Student: A leucine on a strand of 5-hydroxyisourate hydrolase lies at the heart of the site covered by this helical, 71-residue minibinder.

The target is: MGRLTTHVLDTAAGTPGKGMSVTLHKIVDNRRETLKTVVTNHDGRCDQPLLEGADFAVGVYELEFAAGDYFRAQGTQLPEPAFLDVVPLRFGIADVNAHYHVPLLVSPWSYSTYRGS

The starting binder is: SRRRLERLFREAAGSPSPIPIYLAGLVQEAIDQGFEGAREFYRKARKYHKNDPEALEELDKVFRQIKEIMQ

Predicted starting complex, target first:
């Protein structure tokens, strides 16, 4: 049974990105349909998979990570506008039986993602 | 070289380790910030995992690989 998960690492601090807001959209006809917004836990993960069961379906999705708000809450001084504020990751789910792990490595000046396991 | 670090990143990110995001992050810091950036990330990550010997072992292993590539 497939599912969608994420994990946030604050690479500037070397610790989990705890307390970051993550919004999941499905892309339908080139428009965002917001499915949910969650906040990362103490380990930088979501307490439940972002998609699972009947909700886990083939399609194009986007995760939006509120990195700017996160760094400001940490006390980091950011420029205005921030170099990275909302970080979008758009990706496709093609296999309903697969686990899609979409982590975020993020600092105020760079980010990376990859398909994890 | 950059190519060797990118290969190491893929190996770290795909590792069966309990902390693959930290291993990938360590290599990413080497790519983005050079050896000194990797060393600073490594120090912070070890502090965070100070009570997790398995995590420390994995971090140490990847940091040694970074040193071999960059020095």
């Amino acid at each position: 049974m497939g599912r969608l998960t994420t994990h946030v690492l604050d690479t500037a601090a070397g610790t989990p990105g705890k307390g970051m807001s993550v919004t999941l959209h499905k892309i339908v006809d080139n428009r965002r349909e917001t499915l949910k917004t969650v906040v990362t836990n103490h380990d930088g993960r979501c307490d439940q998979p972002l998609l699972e069961g009947a909700d886990f379906a083939v399609g194009v999705y986007e995760l939006e990570f509120a990195a700017g708000d996160y760094f400001r809450a940490q006390g980091t001084q950011l420029p205005e506008p921030a170099f990275l504020d909302v970080v979008p990751l758009r990706f496709g789910i093609a296999d309903v039986n697969a686990h899609y792990h979409v982590p975020l490595l993020v600092s105020p000046w760079s980010y990376s993602t990859y398909r994890g396991s | 070289s950059r190519r060797r670090l990118e290969r190491l990143f893929r190996e770290a990110a795909g590792s069966p380790s309990p902390i693959p995001i930290y291993l990938a992050g360590l290599v990413q810091e080497a790519i983005d910030q050079g050896f000194e950036g990797a060393r600073e990330f490594y120090r912070k990550a070890r502090k965070y995992h100070k009570n997790d010997p398995e995590a420390l072992e994995e971090l140490d292993k990847v940091f040694r690989q970074i040193k071999e590539i960059m020095q």

How do they meet?

Tutor: Binder helices 2 and 3 cover that leucine, target Leu9, and the stretch after it, while helix 1 reaches target Leu105 and Tyr114. All structures and outcomes here are computed, with no measurements behind them. Each mutant is made from, and compared with, the best design so far, the incumbent.

Student: Binder Gly25, on helix 2, grazes target Leu9 and Leu105. Is G25I expected to keep, gain or lose binding?

Tutor: It is expected to lose a great deal. No reliable bound arrangement emerges. The helix probably lies too close to the target here to admit a branched side chain.

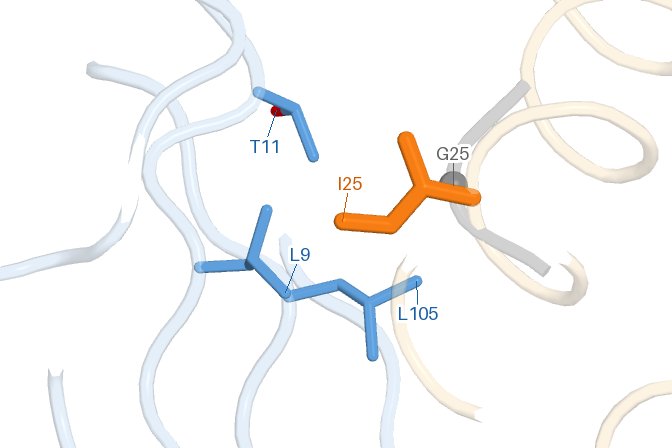
G25I beside target Leu9, Thr11 and Leu105, with the old residue gray, the new one orange and the target's residues blue. Throughout, dashed lines are the polar contacts of just the one model drawn; some don't hold up in repeat predictions, and the text doesn't count them.

Student: Binder Phe41, on helix 3, rests against target Leu9, Thr11 and Gly14. How does F41S compare with the incumbent?

Tutor: Its predicted affinity falls short, and its placement is uncertain. Small, polar serine presumably cannot cover the surface that the ring buries.

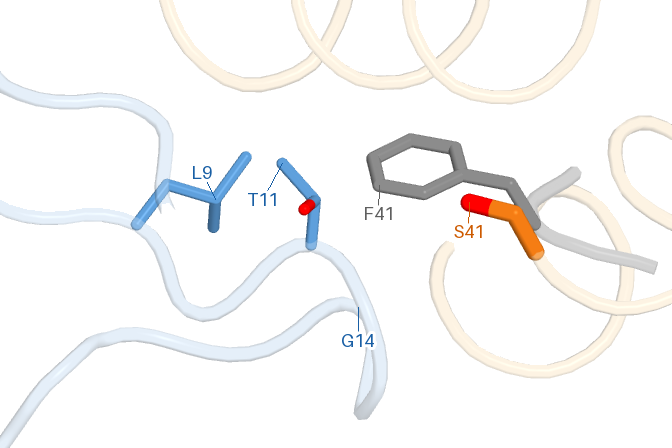
F41S with target Leu9, Thr11 and Gly14.

Student: Binder Glu29, on helix 2, just brushes target Thr11. Briefly, E29W and binding?

Tutor: The swap is predicted to impair it. Tryptophan lies against target Thr11 and Trp109 and hydrogen-bonds to the Thr11 backbone, so the contacts do not explain the loss.

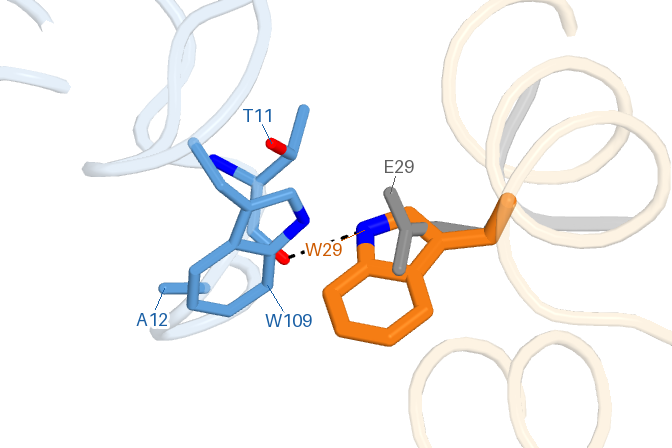
E29W with target Thr11, Ala12 and Trp109.

Student: Back at binder Gly25, with its light touch on target Leu9 and Leu105, does G25W reduce binding?

Tutor: Yes, predicted binding drops sharply. There is no convincing complex, and as with isoleucine, the likely cause is too much bulk in a narrow gap.

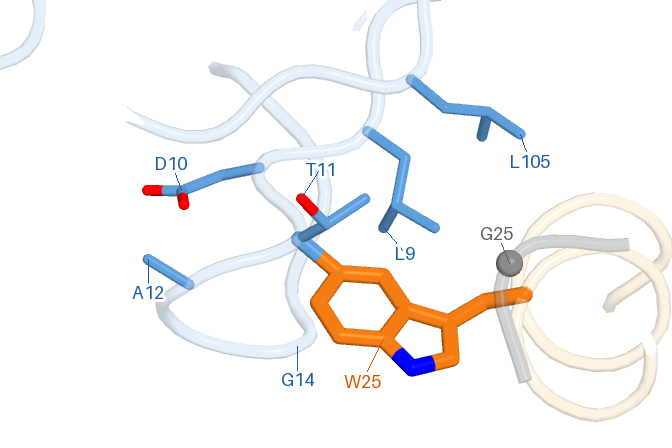
G25W amid target Leu9, Asp10, Thr11, Ala12, Gly14 and Leu105.

Student: On helix 2, binder Ile21 contacts target His7, Val8, Leu9 and Leu105, and binder Tyr22 contacts target Leu9 and Pro16. Is binding preserved, improved or reduced following I21Q with Y22V?

Tutor: Reduced, in the prediction, with no dependable docking. Glutamine brings polarity to a largely nonpolar patch and valine removes a ring. Either could be responsible.

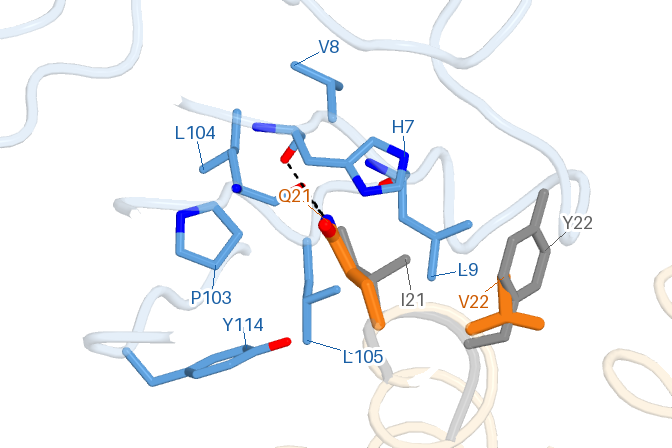
I21Q and Y22V with target residues including His7, Val8, Leu9 and Leu105.

Student: Binder Pro20, on helix 2, skims target Tyr114. True or false: P20I makes a weaker binder.

Tutor: True, it is modelled as weaker. Isoleucine only skims the same tyrosine, so the contacts offer no reason. Proline may help shape the start of the helix.

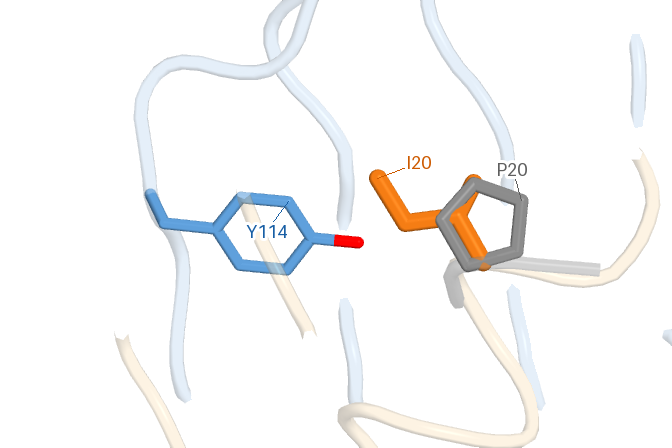
P20I beside target Tyr114.

Student: Binder Glu29 and Gln33, on helix 2, have only glancing contact with target Thr11 and Trp109, respectively. Should E29N with Q33S keep, gain or lose binding?

Tutor: It is predicted to lose binding, so the start remains the incumbent. Asparagine hydrogen-bonds to the target's Thr11 backbone, serine has no lasting contact, and binder Tyr48 leaves target Thr15. Those losses may outweigh the new bond, but neither swap can be singled out.

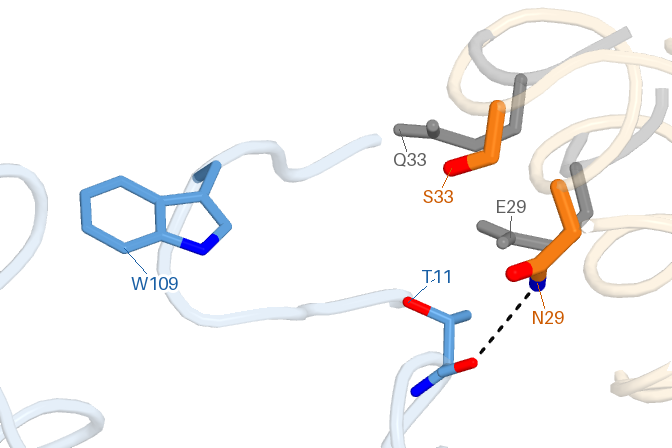
E29N and Q33S with target Thr11 and Trp109.

Student: Binder Tyr22 leans on target Leu9 and Pro16. How does Y22W compare with the incumbent?

Tutor: It far outperforms it in predicted affinity and becomes the incumbent. Tryptophan keeps those contacts and adds target Gly14 and Thr15. Its broader ring plausibly buries more of this stretch, where glycine leaves the backbone accessible.

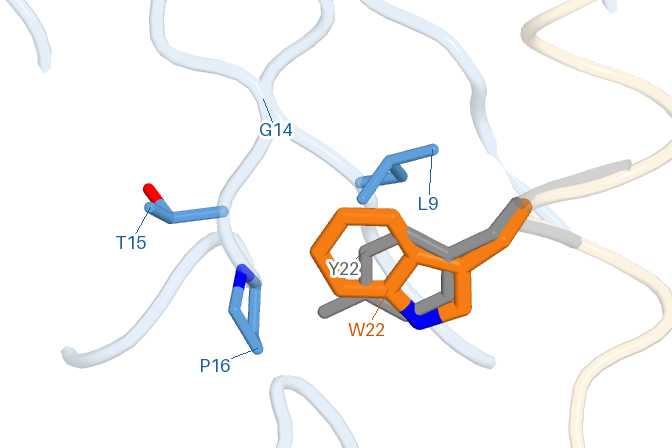
Y22W with target Leu9, Gly14, Thr15 and Pro16.

Student: In this incumbent, binder Gly25 just reaches target Leu105. What does G25A do to binding?

Tutor: It improves predicted binding and is carried forward. Alanine settles against target Leu105, its methyl probably filling a gap too tight for isoleucine or tryptophan. Alanine also suits a helix better than glycine. The gain comes despite binder Phe9 losing target Leu105, binder Ile21 losing target Val8, and binder Gln28 losing its hydrogen bond to target Ser112.

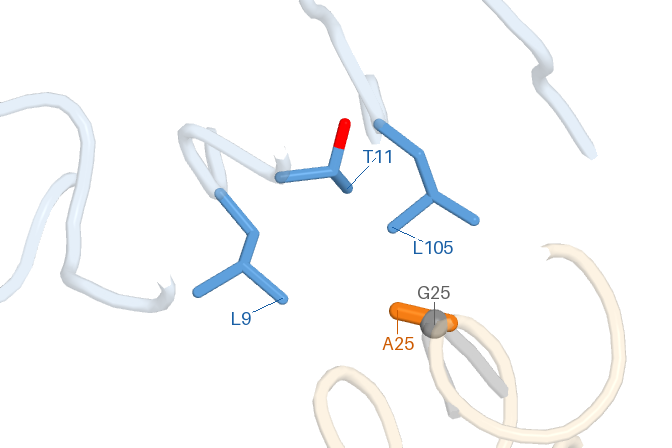
G25A with target Leu9, Thr11 and Leu105.

Student: Binder Phe41 still covers target Leu9, Thr11 and Gly14. Does F41Y reduce binding?

Tutor: Yes, by a large computed margin. Tyrosine retains target Thr11 and Gly14 but loses Leu9. A hydroxyl is costly to bury without a partner, and may push the ring off the leucine.

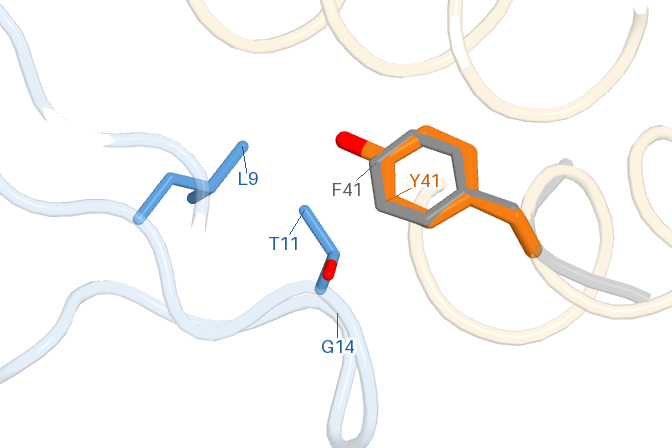
F41Y with target Leu9, Thr11 and Gly14.

Student: Binder Lys67, on helix 4, makes no consistent target contact. Is binding preserved, improved or reduced following K67R?

Tutor: Preserved, as modelled, and the incumbent stays. Arginine does not engage the target either, and it keeps the positive charge, which probably explains why little changes.

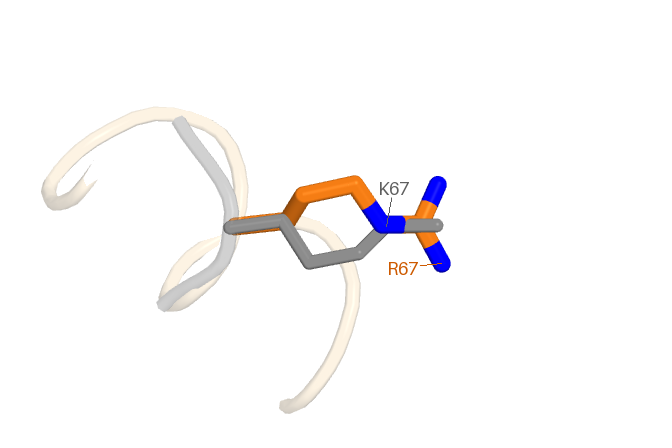
K67R, with no target residue near enough to draw.

Student: Now K67R, away from the interface, comes with E29I, where the binder's glutamate grazes target Thr11. True or false: this mutant binds more weakly.

Tutor: False, it is predicted to bind more strongly, and both swaps enter the incumbent. Isoleucine sits against target Thr11, and binder Ile21 gains target Pro103. Since K67R alone changes little, E29I likely earns the credit. A compact nonpolar side chain may suit threonine's methyl group better than a polar one or bulky tryptophan.

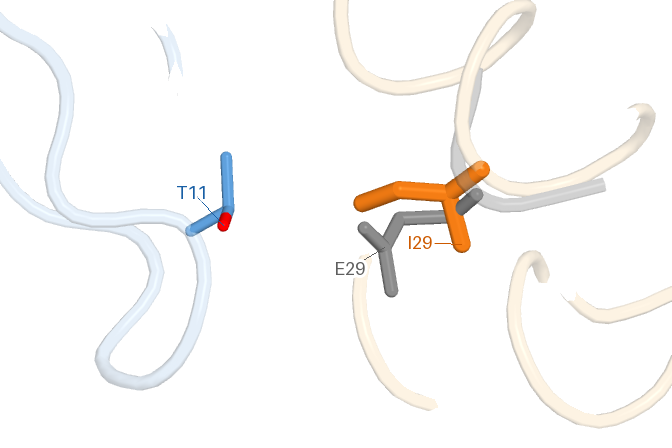
E29I beside target Thr11.

Student: Binder Trp22 spans target Leu9, Gly14, Thr15 and Pro16. Is the reversal W22Y expected to keep, gain or lose binding?

Tutor: It is expected to keep it, and the incumbent retains tryptophan. Tyrosine now contacts target Leu9 and Gly14 and hydrogen-bonds to the Gly14 backbone, perhaps offsetting its smaller surface. Tryptophan's large earlier advantage thus seems to depend on the rest of the binder.

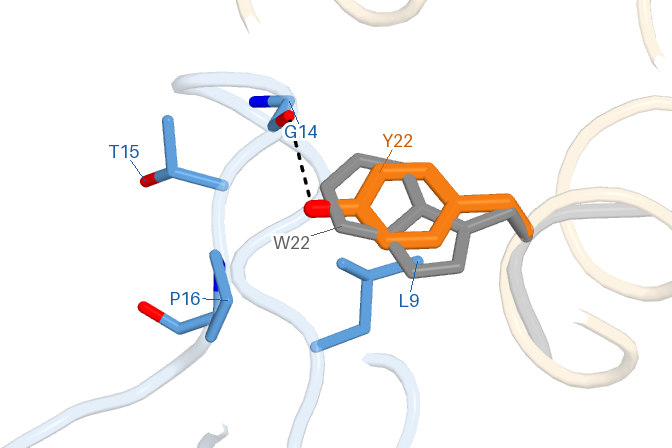
W22Y with target Leu9, Gly14, Thr15 and Pro16.

Student: Binder Lys44, on helix 3, hydrogen-bonds to the backbone of target Ala12 and lies along target Ala13. How does K44T compare with the incumbent?

Tutor: Its computed affinity falls far short. Threonine lacks that bond and only brushes target Ala13 and Gly14. Binder Ile21 also loses target Pro103, and binder Ile29 loses target Thr11. Lysine's long reach to this loop may therefore steady the wider interface.

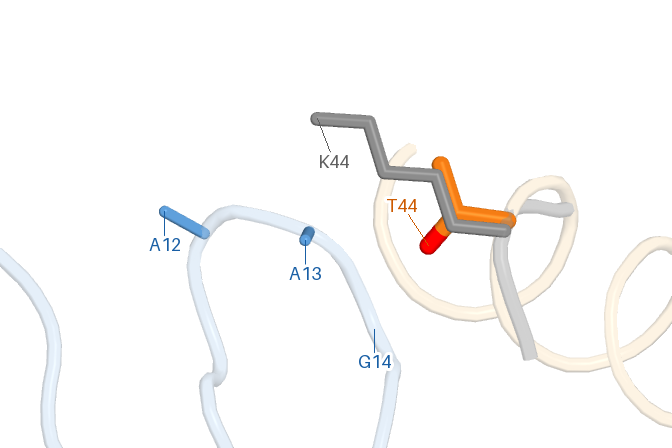
K44T with target Ala12, Ala13 and Gly14.

Student: Binder Ile21 meets target His7, Leu9, Pro103 and Leu105, while binder Asp32, also on helix 2, has no persistent contact. Briefly, I21L with D32T and binding?

Tutor: No real effect is predicted, so neither is kept. Leucine holds the same contacts and adds target Tyr114, threonine stays unengaged, and binder Gln28 regains its bond to target Ser112. The patch seems to accept a similar aliphatic residue, though the swaps are not separated.

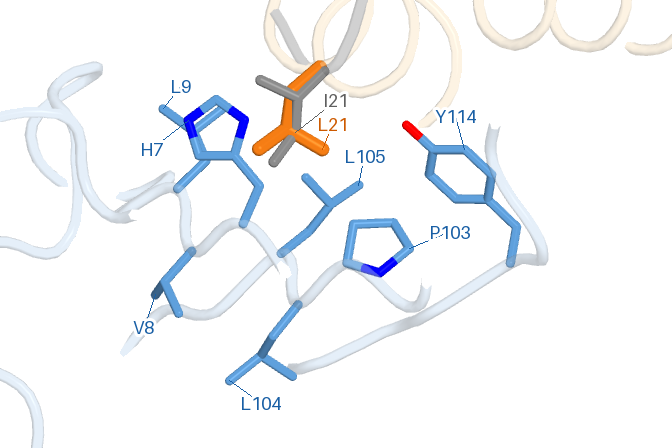
I21L with target residues including His7, Leu9, Pro103, Leu105 and Tyr114.

Student: Binder Phe41 rests on target Leu9, Thr11 and Gly14, and binder Lys44 holds target Ala12 and Ala13. Does F41I with K44F reduce binding?

Tutor: Yes, the predicted loss is large, and the binder has no trustworthy placement. Removing both the ring at 41 and the hydrogen-bond donor at 44 probably undermines helix 3's grip, though their shares are unknown.

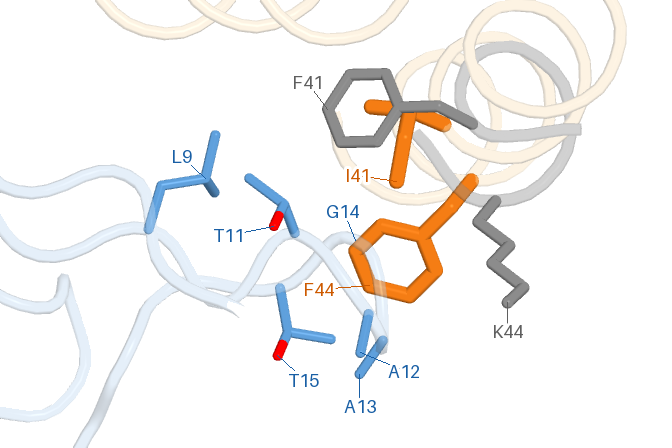
F41I and K44F with target Leu9 and Thr11 through Thr15.

Student: Which design ranks best overall?

Tutor: The one carrying Y22W, G25A, E29I and K67R. It ranks far above the start, with a confidently predicted interface.

Its sequence is: SRRRLERLFREAAGSPSPIPIWLAALVQIAIDQGFEGAREFYRKARKYHKNDPEALEELDKVFRQIREIMQ

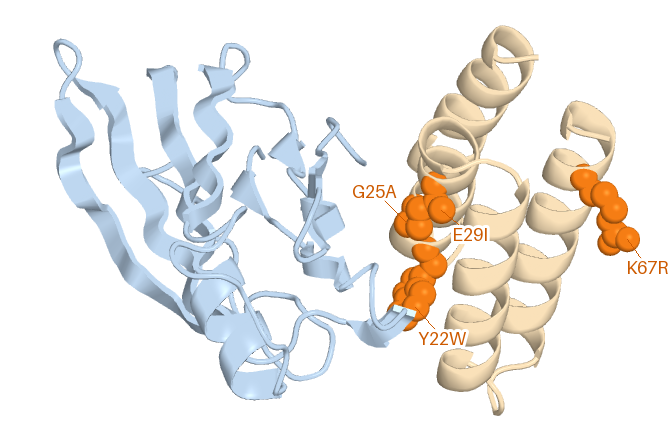
The final complex, with the target pale blue, the binder pale orange and side chains that differ from the start as orange spheres.

Student: What does this target want from a binder?

Tutor: The predictions favor closely fitted nonpolar cover over target Leu9, Leu105 and their neighbors. On binder helix 2, that means an aliphatic residue at 21, tryptophan at 22 (or tyrosine, in the final background), alanine at 25 and isoleucine at 29. On helix 3, they favor phenylalanine at 41 and lysine at 44, which reaches the target's Ala12 backbone. Binder Phe9, Ala13 and Ala24 also meet target Tyr114, and binder Tyr48 meets target Thr15 and Pro16, though no swap tests them.

In the binder, the predictions argue against bulk at 25, tryptophan at 29, isoleucine in place of Pro20, shrinking Phe41 or giving it a hydroxyl, and shortening Lys44 to threonine. An added contact or hydrogen bond does not by itself assure better predicted binding, so each side chain should match the space and polarity it faces.